# Side-chain replacements in a minibinder against a cupin domain

The binder covered a hydrophobic patch on the β-strands of a cupin type-2 domain protein from Verrucomicrobiota, along with an exposed strand edge and the polar loops nearby. All structures and binding effects here were predicted, and none of the binders was made or assayed.

Target sequence: MSSRSLLDPNASGIIHLPEAAQFSEAGIVSRTLLDEDGVRMTLFTFTAGQQLTEHATPARALVQILSGACEFSLAGKPTALRAGDFLHMPPGLPHAVLATEAFSMLLVTIRENRSAPANL

Starting binder, 72 residues: SNYSMFEVIQLIQKKLAGENLEREFEANGQTYILKFKDGIFTLIAKDPSESKLTPEEFLKVLEEVEEEVESR

Structure prediction before any mutation:
Amino acid sequence: MSSRSLLDPNASGIIHLPEAAQFSEAGIVSRTLLDEDGVRMTLFTFTAGQQLTEHATPARALVQILSGACEFSLAGKPTALRAGDFLHMPPGLPHAVLATEAFSMLLVTIRENRSAPANL
Amino acid sequence: SNYSMFEVIQLIQKKLAGENLEREFEANGQTYILKFKDGIFTLIAKDPSESKLTPEEFLKVLEEVEEEVESR
Repeated sequence: MSSRSLLDPNASGIIHLPEAAQFSEAGIVSRTLLDEDGVRMTLFTFTAGQQLTEHATPARALVQILSGACEFSLAGKPTALRAGDFLHMPPGLPHAVLATEAFSMLLVTIRENRSAPANL
Repeated sequence: SNYSMFEVIQLIQKKLAGENLEREFEANGQTYILKFKDGIFTLIAKDPSESKLTPEEFLKVLEEVEEEVESR
């Protein structure tokens, strides 16, 4: 419980994601599941109206919507997603997200292990 | 830059592991509250419809928070 990562990278582990996804009264909440070998797994919740602005990254991203609904803009084109939808974003794809309802998602980001910066 | 907003949030969680803090800051004329408590990161835009926070601006805030934590 005092661990920053919900999963131990050196042991098997099980998490029920709908229960682990925690909403604040307002805002975007993030909980790290695993951060190992260039793979980061994070649980996000957004209250309605919250958004993250468009940006691009060399990381590959995999998104599973767990509850609620959102709008992902993919290279400027809005795409509605809801619980059960899975999204793959290849490296370099500009994307943004808007919570059209309160929603939760699993995010997996994958970076190649060639030049990870020390501070970011 | 080379990072999405998602990735900056992930980095903050890693660098601030073990800390409890709350910081109000401004970027692009918008007020935000950053909370990190008990391993949980929360970002609140006071007017989410006008949110324009970039990864670069957020990294600058992270740098300031790290300096504050280190100077205690």

The binder's first helix set F6 among target F44, L52, F72, H95, V97, M105 and L107, while its third strand paired with the target backbone at I28 and S30. Each step was built on and compared with the reference, meaning the best design up to that point.

## The first helix and the loop facing target Q50

Step 1 was E7K. Binder E7 had rested against target T57, hydrogen-bonded to it, and formed a salt bridge with target R111. Predicted affinity was far lower, and the binder could not be placed reliably. Lysine probably turned the attraction to that arginine into repulsion.

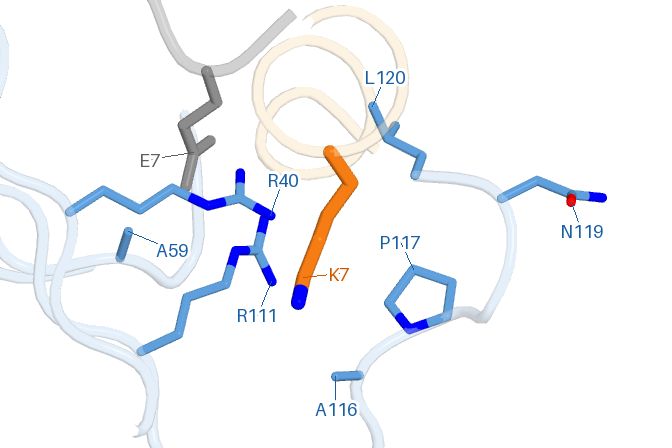
E7K near target R40, A59 and R111, with the old side chain gray, the new one orange and target residues blue. Throughout, dashed lines are the polar contacts of just the one model drawn; some don't hold up in repeat predictions, and the text doesn't count them.

In step 2, L11S replaced a helix leucine that had no lasting contact with the target. The variant scored below the reference, with an uncertain binding mode. The contacts offered no explanation, though serine is a poorer helix former and may have weakened the binder's own fold.

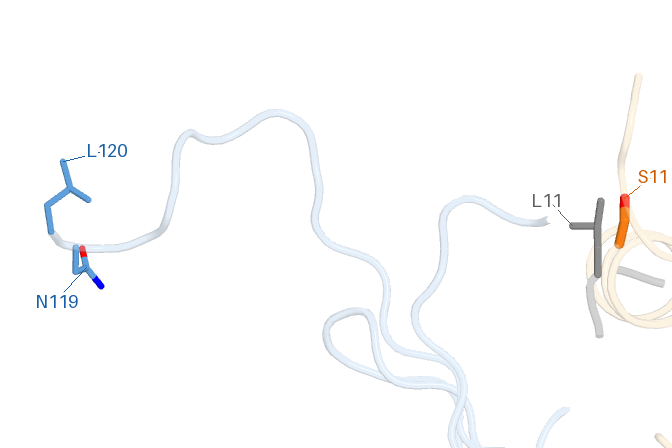
L11S with target N119 and L120.

Step 3, P48N, changed a loop proline that lay against target Q50 and hydrogen-bonded through its backbone to target Q51. Predicted affinity was essentially unchanged. The asparagine made no persistent contact, but the backbone of binder S49 bonded to target Q50, and binder E50 to target Q51, which may have compensated. The reference kept its proline.

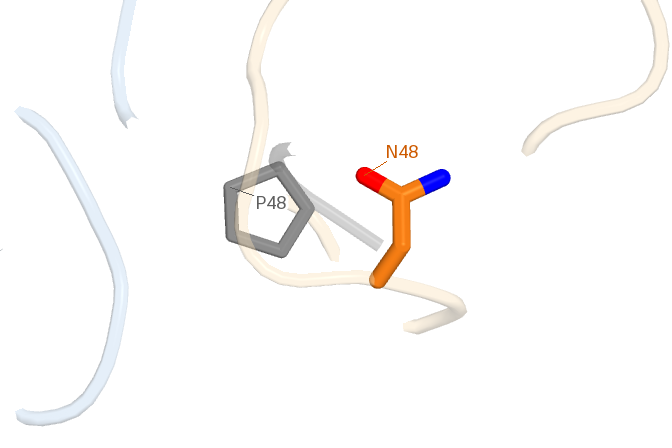
P48N, with no target residue near enough to be drawn.

Step 4 combined E7R+I40V, changing the glutamate paired with target R111 and a strand isoleucine that leaned on target R31. The modelled interface deteriorated sharply, and no dependable pose emerged. A second positive residue failing at position 7 fitted the idea of charge repulsion, although the smaller valine could have contributed.

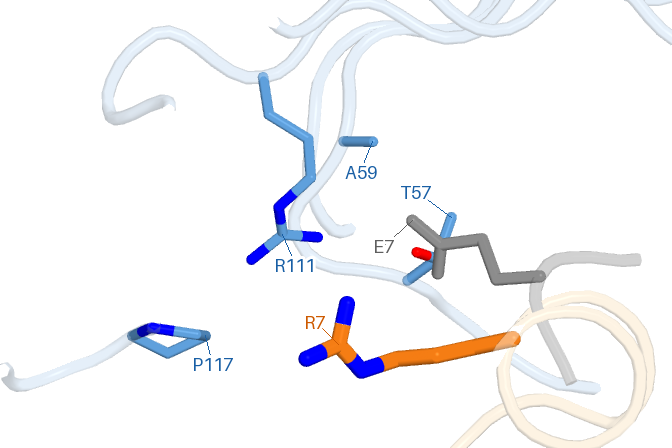
E7R with target T57, A59, R111 and P117.

S4A+E7P, in step 5, altered two binder residues that both touched target T57. This pair scored far below the reference and left the binder's position unresolved. Proline cannot form a salt bridge and may also have distorted the helix, but its effect could not be separated from the alanine's.

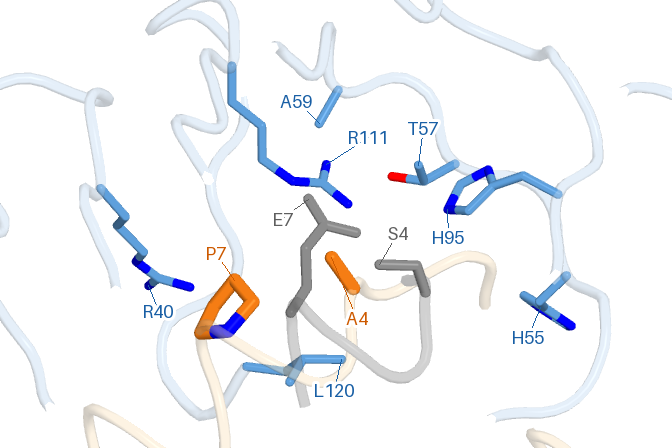
S4A+E7P with target H55, T57, H95 and R111.

## The second helix and the contacts around target S30

Step 6 was E56D, at a position in the binder's second helix with no regular target partner. It scored level with the reference and was not kept. Aspartate stayed out of the interface too, so shortening the side chain at the same charge apparently mattered little.

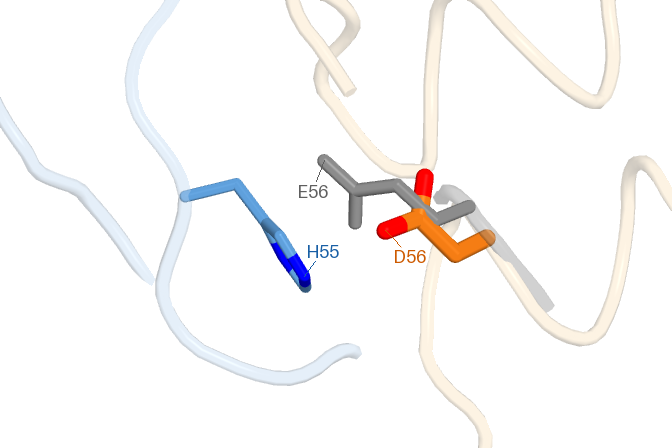
E56D with target H55.

Step 7 tried S4L+Q10H. Binder S4 had touched target T57, while binder Q10 lay against target R40 and T42 and hydrogen-bonded to T42 and T109. Predicted affinity was lower, with no trustworthy placement. A rigid histidine ring may have been unable to reproduce the flexible amide's bonds, or leucine may have crowded the target loop.

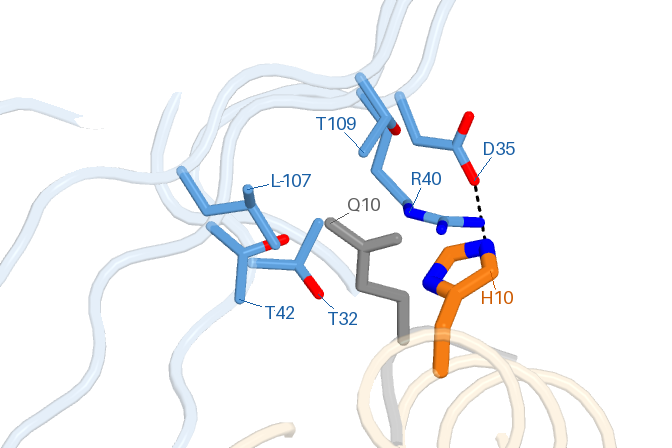
Q10H with target R40, T42, L107 and T109.

Step 8 brought Q13N+L43F. Binder Q13 had hydrogen-bonded to target S30 and T32, and binder L43 had paired with target I28 through the backbone. The modelled interface improved, and this became the reference. N13 kept a bond only to target S30, while F43 preserved the pairing and added side-chain contact with target I28. Binder P48 also reached target G49, and binder F41 lost its packing against target S30. The larger aromatic side chain plausibly covered the strand edge better, but neither replacement was tried alone.

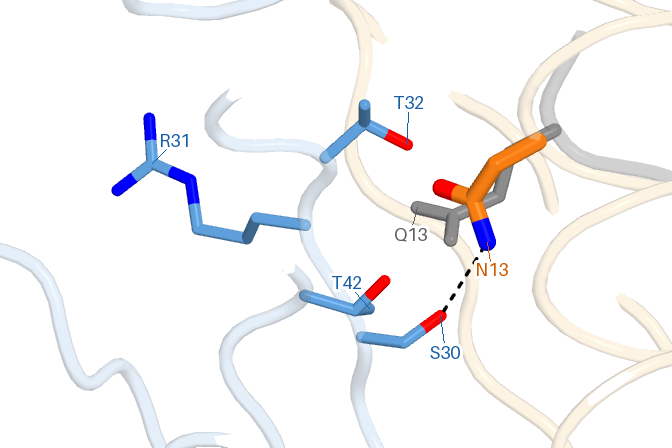
Q13N with target S30, R31, T32 and T42.

## The strand edge and the target's N-terminus

In step 9, D38R+G39V changed the loop leading into the binder's third strand. D38 had no consistent partner, and G39 only grazed target S3, S30 and R31. Predicted affinity was much lower. Yet there were new contacts: R38 bonded to the backbone of target S2, V39 met target R4, S5 and L6, binder N13 bonded to target T32, and binder I44 touched target A26. Binder Q10 lost its packing against target T42. Glycine can adopt backbone angles that valine resists, so a strained loop was one possible cause; arginine beside target R4 was another.

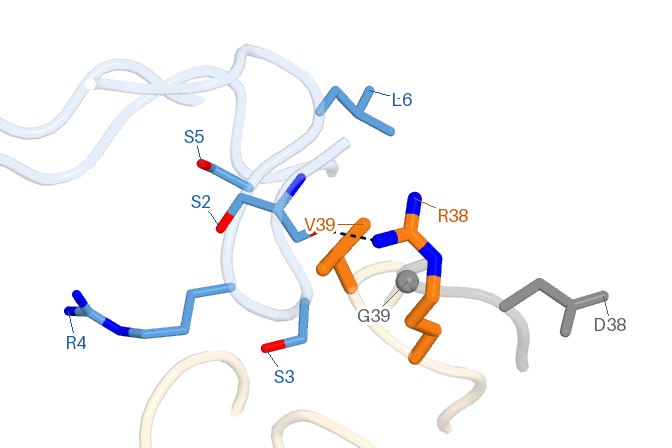
D38R+G39V with target S2, S3, R4, S5 and L6.

Step 10 was T42D+P48R. Binder T42 had sat against target V29, and binder P48 contacted target G49, Q50 and Q51. The design scored well below the reference and could not be positioned with confidence. Aspartate suits both a β-strand and a valine neighbor poorly, making it a reasonable suspect, though the arginine may have shared the blame.

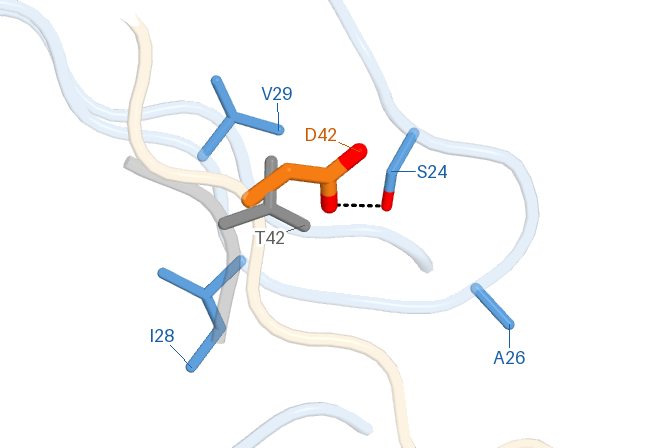
T42D with target S24, A26, I28 and V29.

Step 11 paired E7D+G18S. Binder E7 still engaged target T57 and R111, and the backbone of binder G18 hydrogen-bonded to target S3. Predicted affinity was higher, so both replacements were carried forward. D7 retained the hydrogen bond and salt bridge, S18 merely brushed target S2 and R4, and binder S4 gained a backbone hydrogen bond with target A56. Packing was lost between binder F6 and target V97, binder Q10 and target T42, and binder F43 and target I28. The shorter acid may have let the start of the helix settle closer to the target loop, although its share of the gain was not isolated.

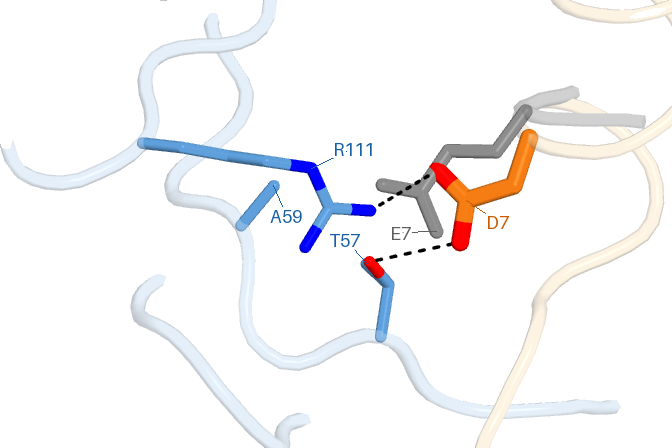
E7D with target T57, A59 and R111.

In step 12, D38P replaced an aspartate that by then made a glancing contact with target R4. The variant scored above the reference and took its place. Proline itself had no stable target contact, but binder Y3 gained a backbone bond with target A56, binder F6 regained target V97, and binder F41 added a hydrogen bond to target S30. The benefit was probably indirect, with a stiffer loop holding the neighboring strand in position.

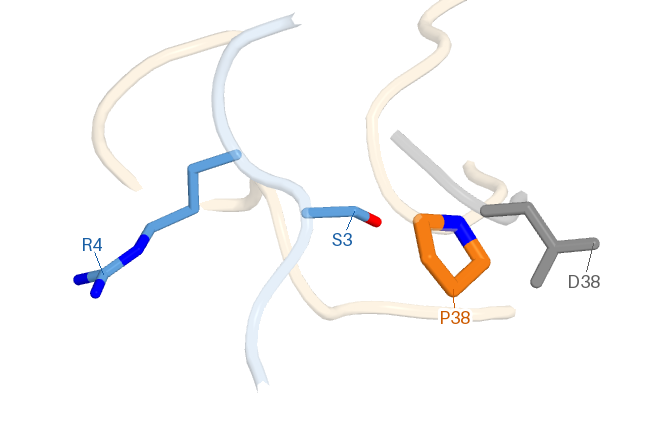
D38P with target S3 and R4.

## The binder's ends and the loop facing target Q51

Step 13, N2D, changed a residue that only skimmed target A56, T57 and P58. The modelled interface was about as good as before, and the reference stood. Aspartate remained just as peripheral, while binder F43 picked up contact with target L52. This position was probably too loosely engaged for the charge to matter.

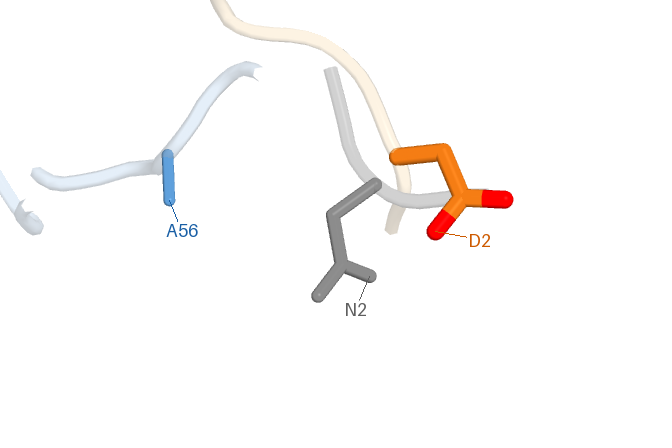
N2D with target A56.

S4D followed in step 14, where binder S4 lay against target H55 and shared a backbone bond with target A56. Predicted affinity was far lower, and the binding mode became uncertain. This close-fitting site may have had little room for a larger, charged group, which would also have been costly to strip of water.

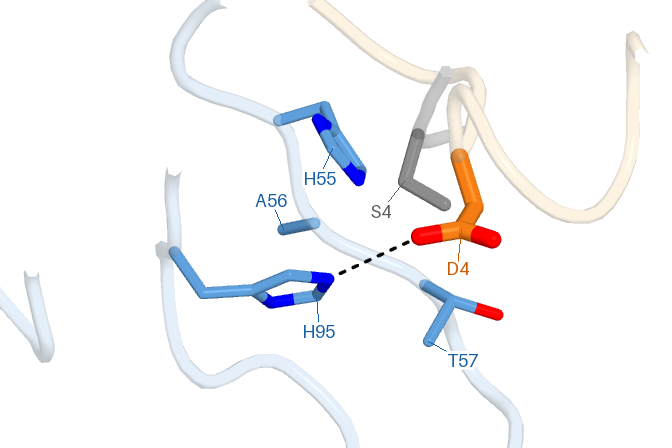
S4D with target H55, A56, T57 and H95.

Step 15 made E66M in the binder's second helix, where the glutamate had no sustained target contact. The modelled interface deteriorated greatly. Methionine found no partner either, but the pose shifted: binder Y3 and S4 lost their bonds with target A56, and binder S4 left target H55. Instead, binder M5 met target H55, binder D7 paired with target R40, and binder Q10 bonded to target T32. Why such a remote replacement moved the binder was unclear from the contacts.

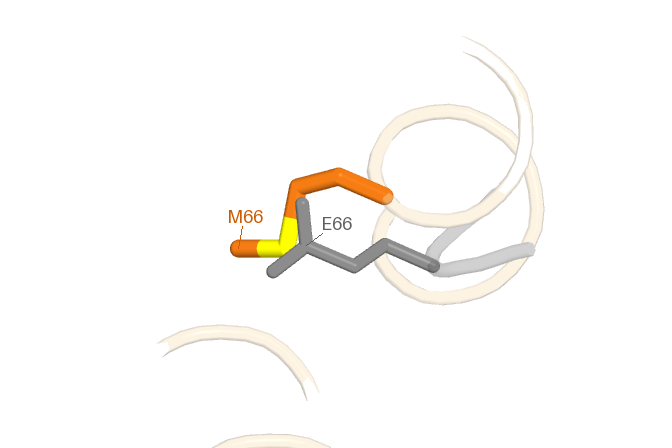
E66M, with no target residue within drawing distance.

Step 16 joined S4D+P48N, changing the serine beside target H55 and A56 and the proline beside target G49, Q50 and Q51. It scored far below the reference, without a reliable pose. S4D alone had done the same, so it was probably enough to account for the loss.

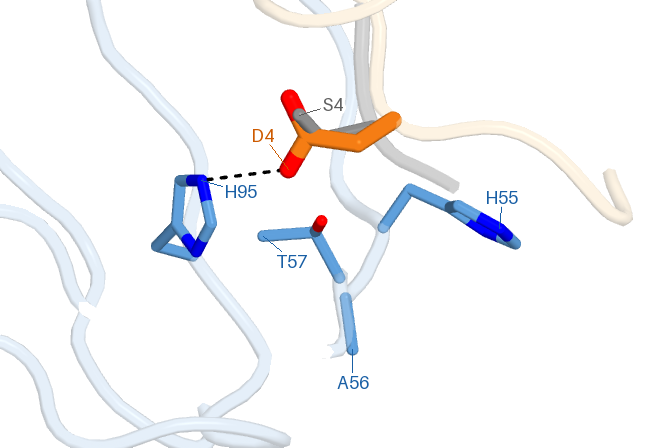
S4D with target H55, A56, T57 and H95.

Step 17 was P48N+E50L, replacing that same proline and a binder glutamate with no settled target contact. Predicted affinity was much lower. N48 hydrogen-bonded to target Q50, and L50 lay against target Q51. Binder F41 traded a hydrogen bond to target S30 for packing, binder Q10 lost its bond to target T109, and binder F43 lost packing against target I28. When P48N was tolerated in step 3, binder E50 had bonded to target Q51, so leucine may have removed that fallback. The reference had changed since then, however, so E50L could not be singled out.

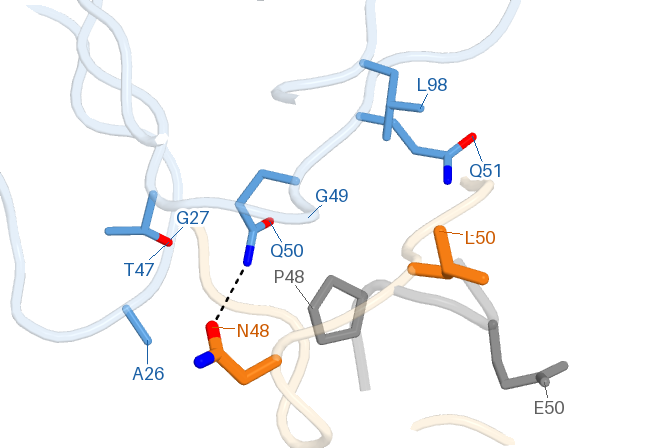
P48N+E50L with target G49, Q50 and Q51.

## What this surface wants from a binder

The best design came from step 12 and carried E7D+Q13N+G18S+D38P+L43F. It scored far above the starting binder, with a confidently modelled interface.

Best binder: SNYSMFDVIQLINKKLASENLEREFEANGQTYILKFKPGIFTFIAKDPSESKLTPEEFLKVLEEVEEEVESR

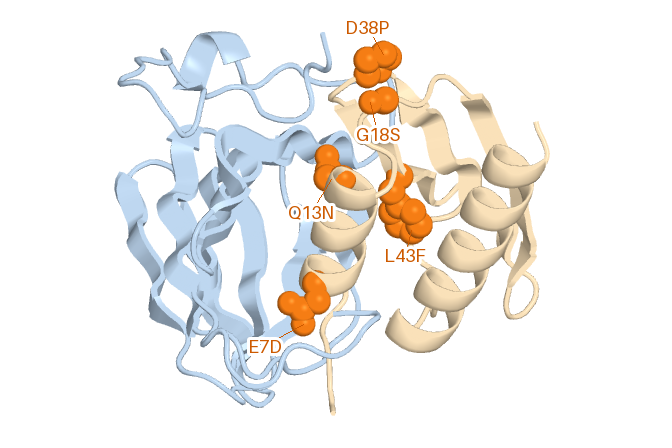
The whole final complex, with the target pale blue, the binder pale orange and side chains that differ from the start as orange spheres.

The favored models centered on binder F6 in the hydrophobic patch, flanked by M5 and I9, though none of these was varied. Around that core, the predictions favored an acid at binder position 7 for target T57 and R111, glutamine at 10 for target T42 and T109, and an amide at 13 for target S30. A small serine at binder position 4 accompanied backbone bonding to target A56.

Along the strand edge, they favored backbone pairing through binder positions 41 and 43, with threonine at 42 against target V29 and an aromatic side chain at 43 against target I28, the latter tested only together with Q13N. Proline at binder position 38 helped on its own, and the best design kept G39 and P48.

The predictions argued against positive charge at binder position 7 and aspartate at 4. Less certainly, since they came in pairs, they disfavored proline at 7, histidine at 10, valine at 39, aspartate at 42 and leucine at 50. Even binder L11 and E66, which lacked steady contacts with the target, were better left alone than changed to serine and methionine.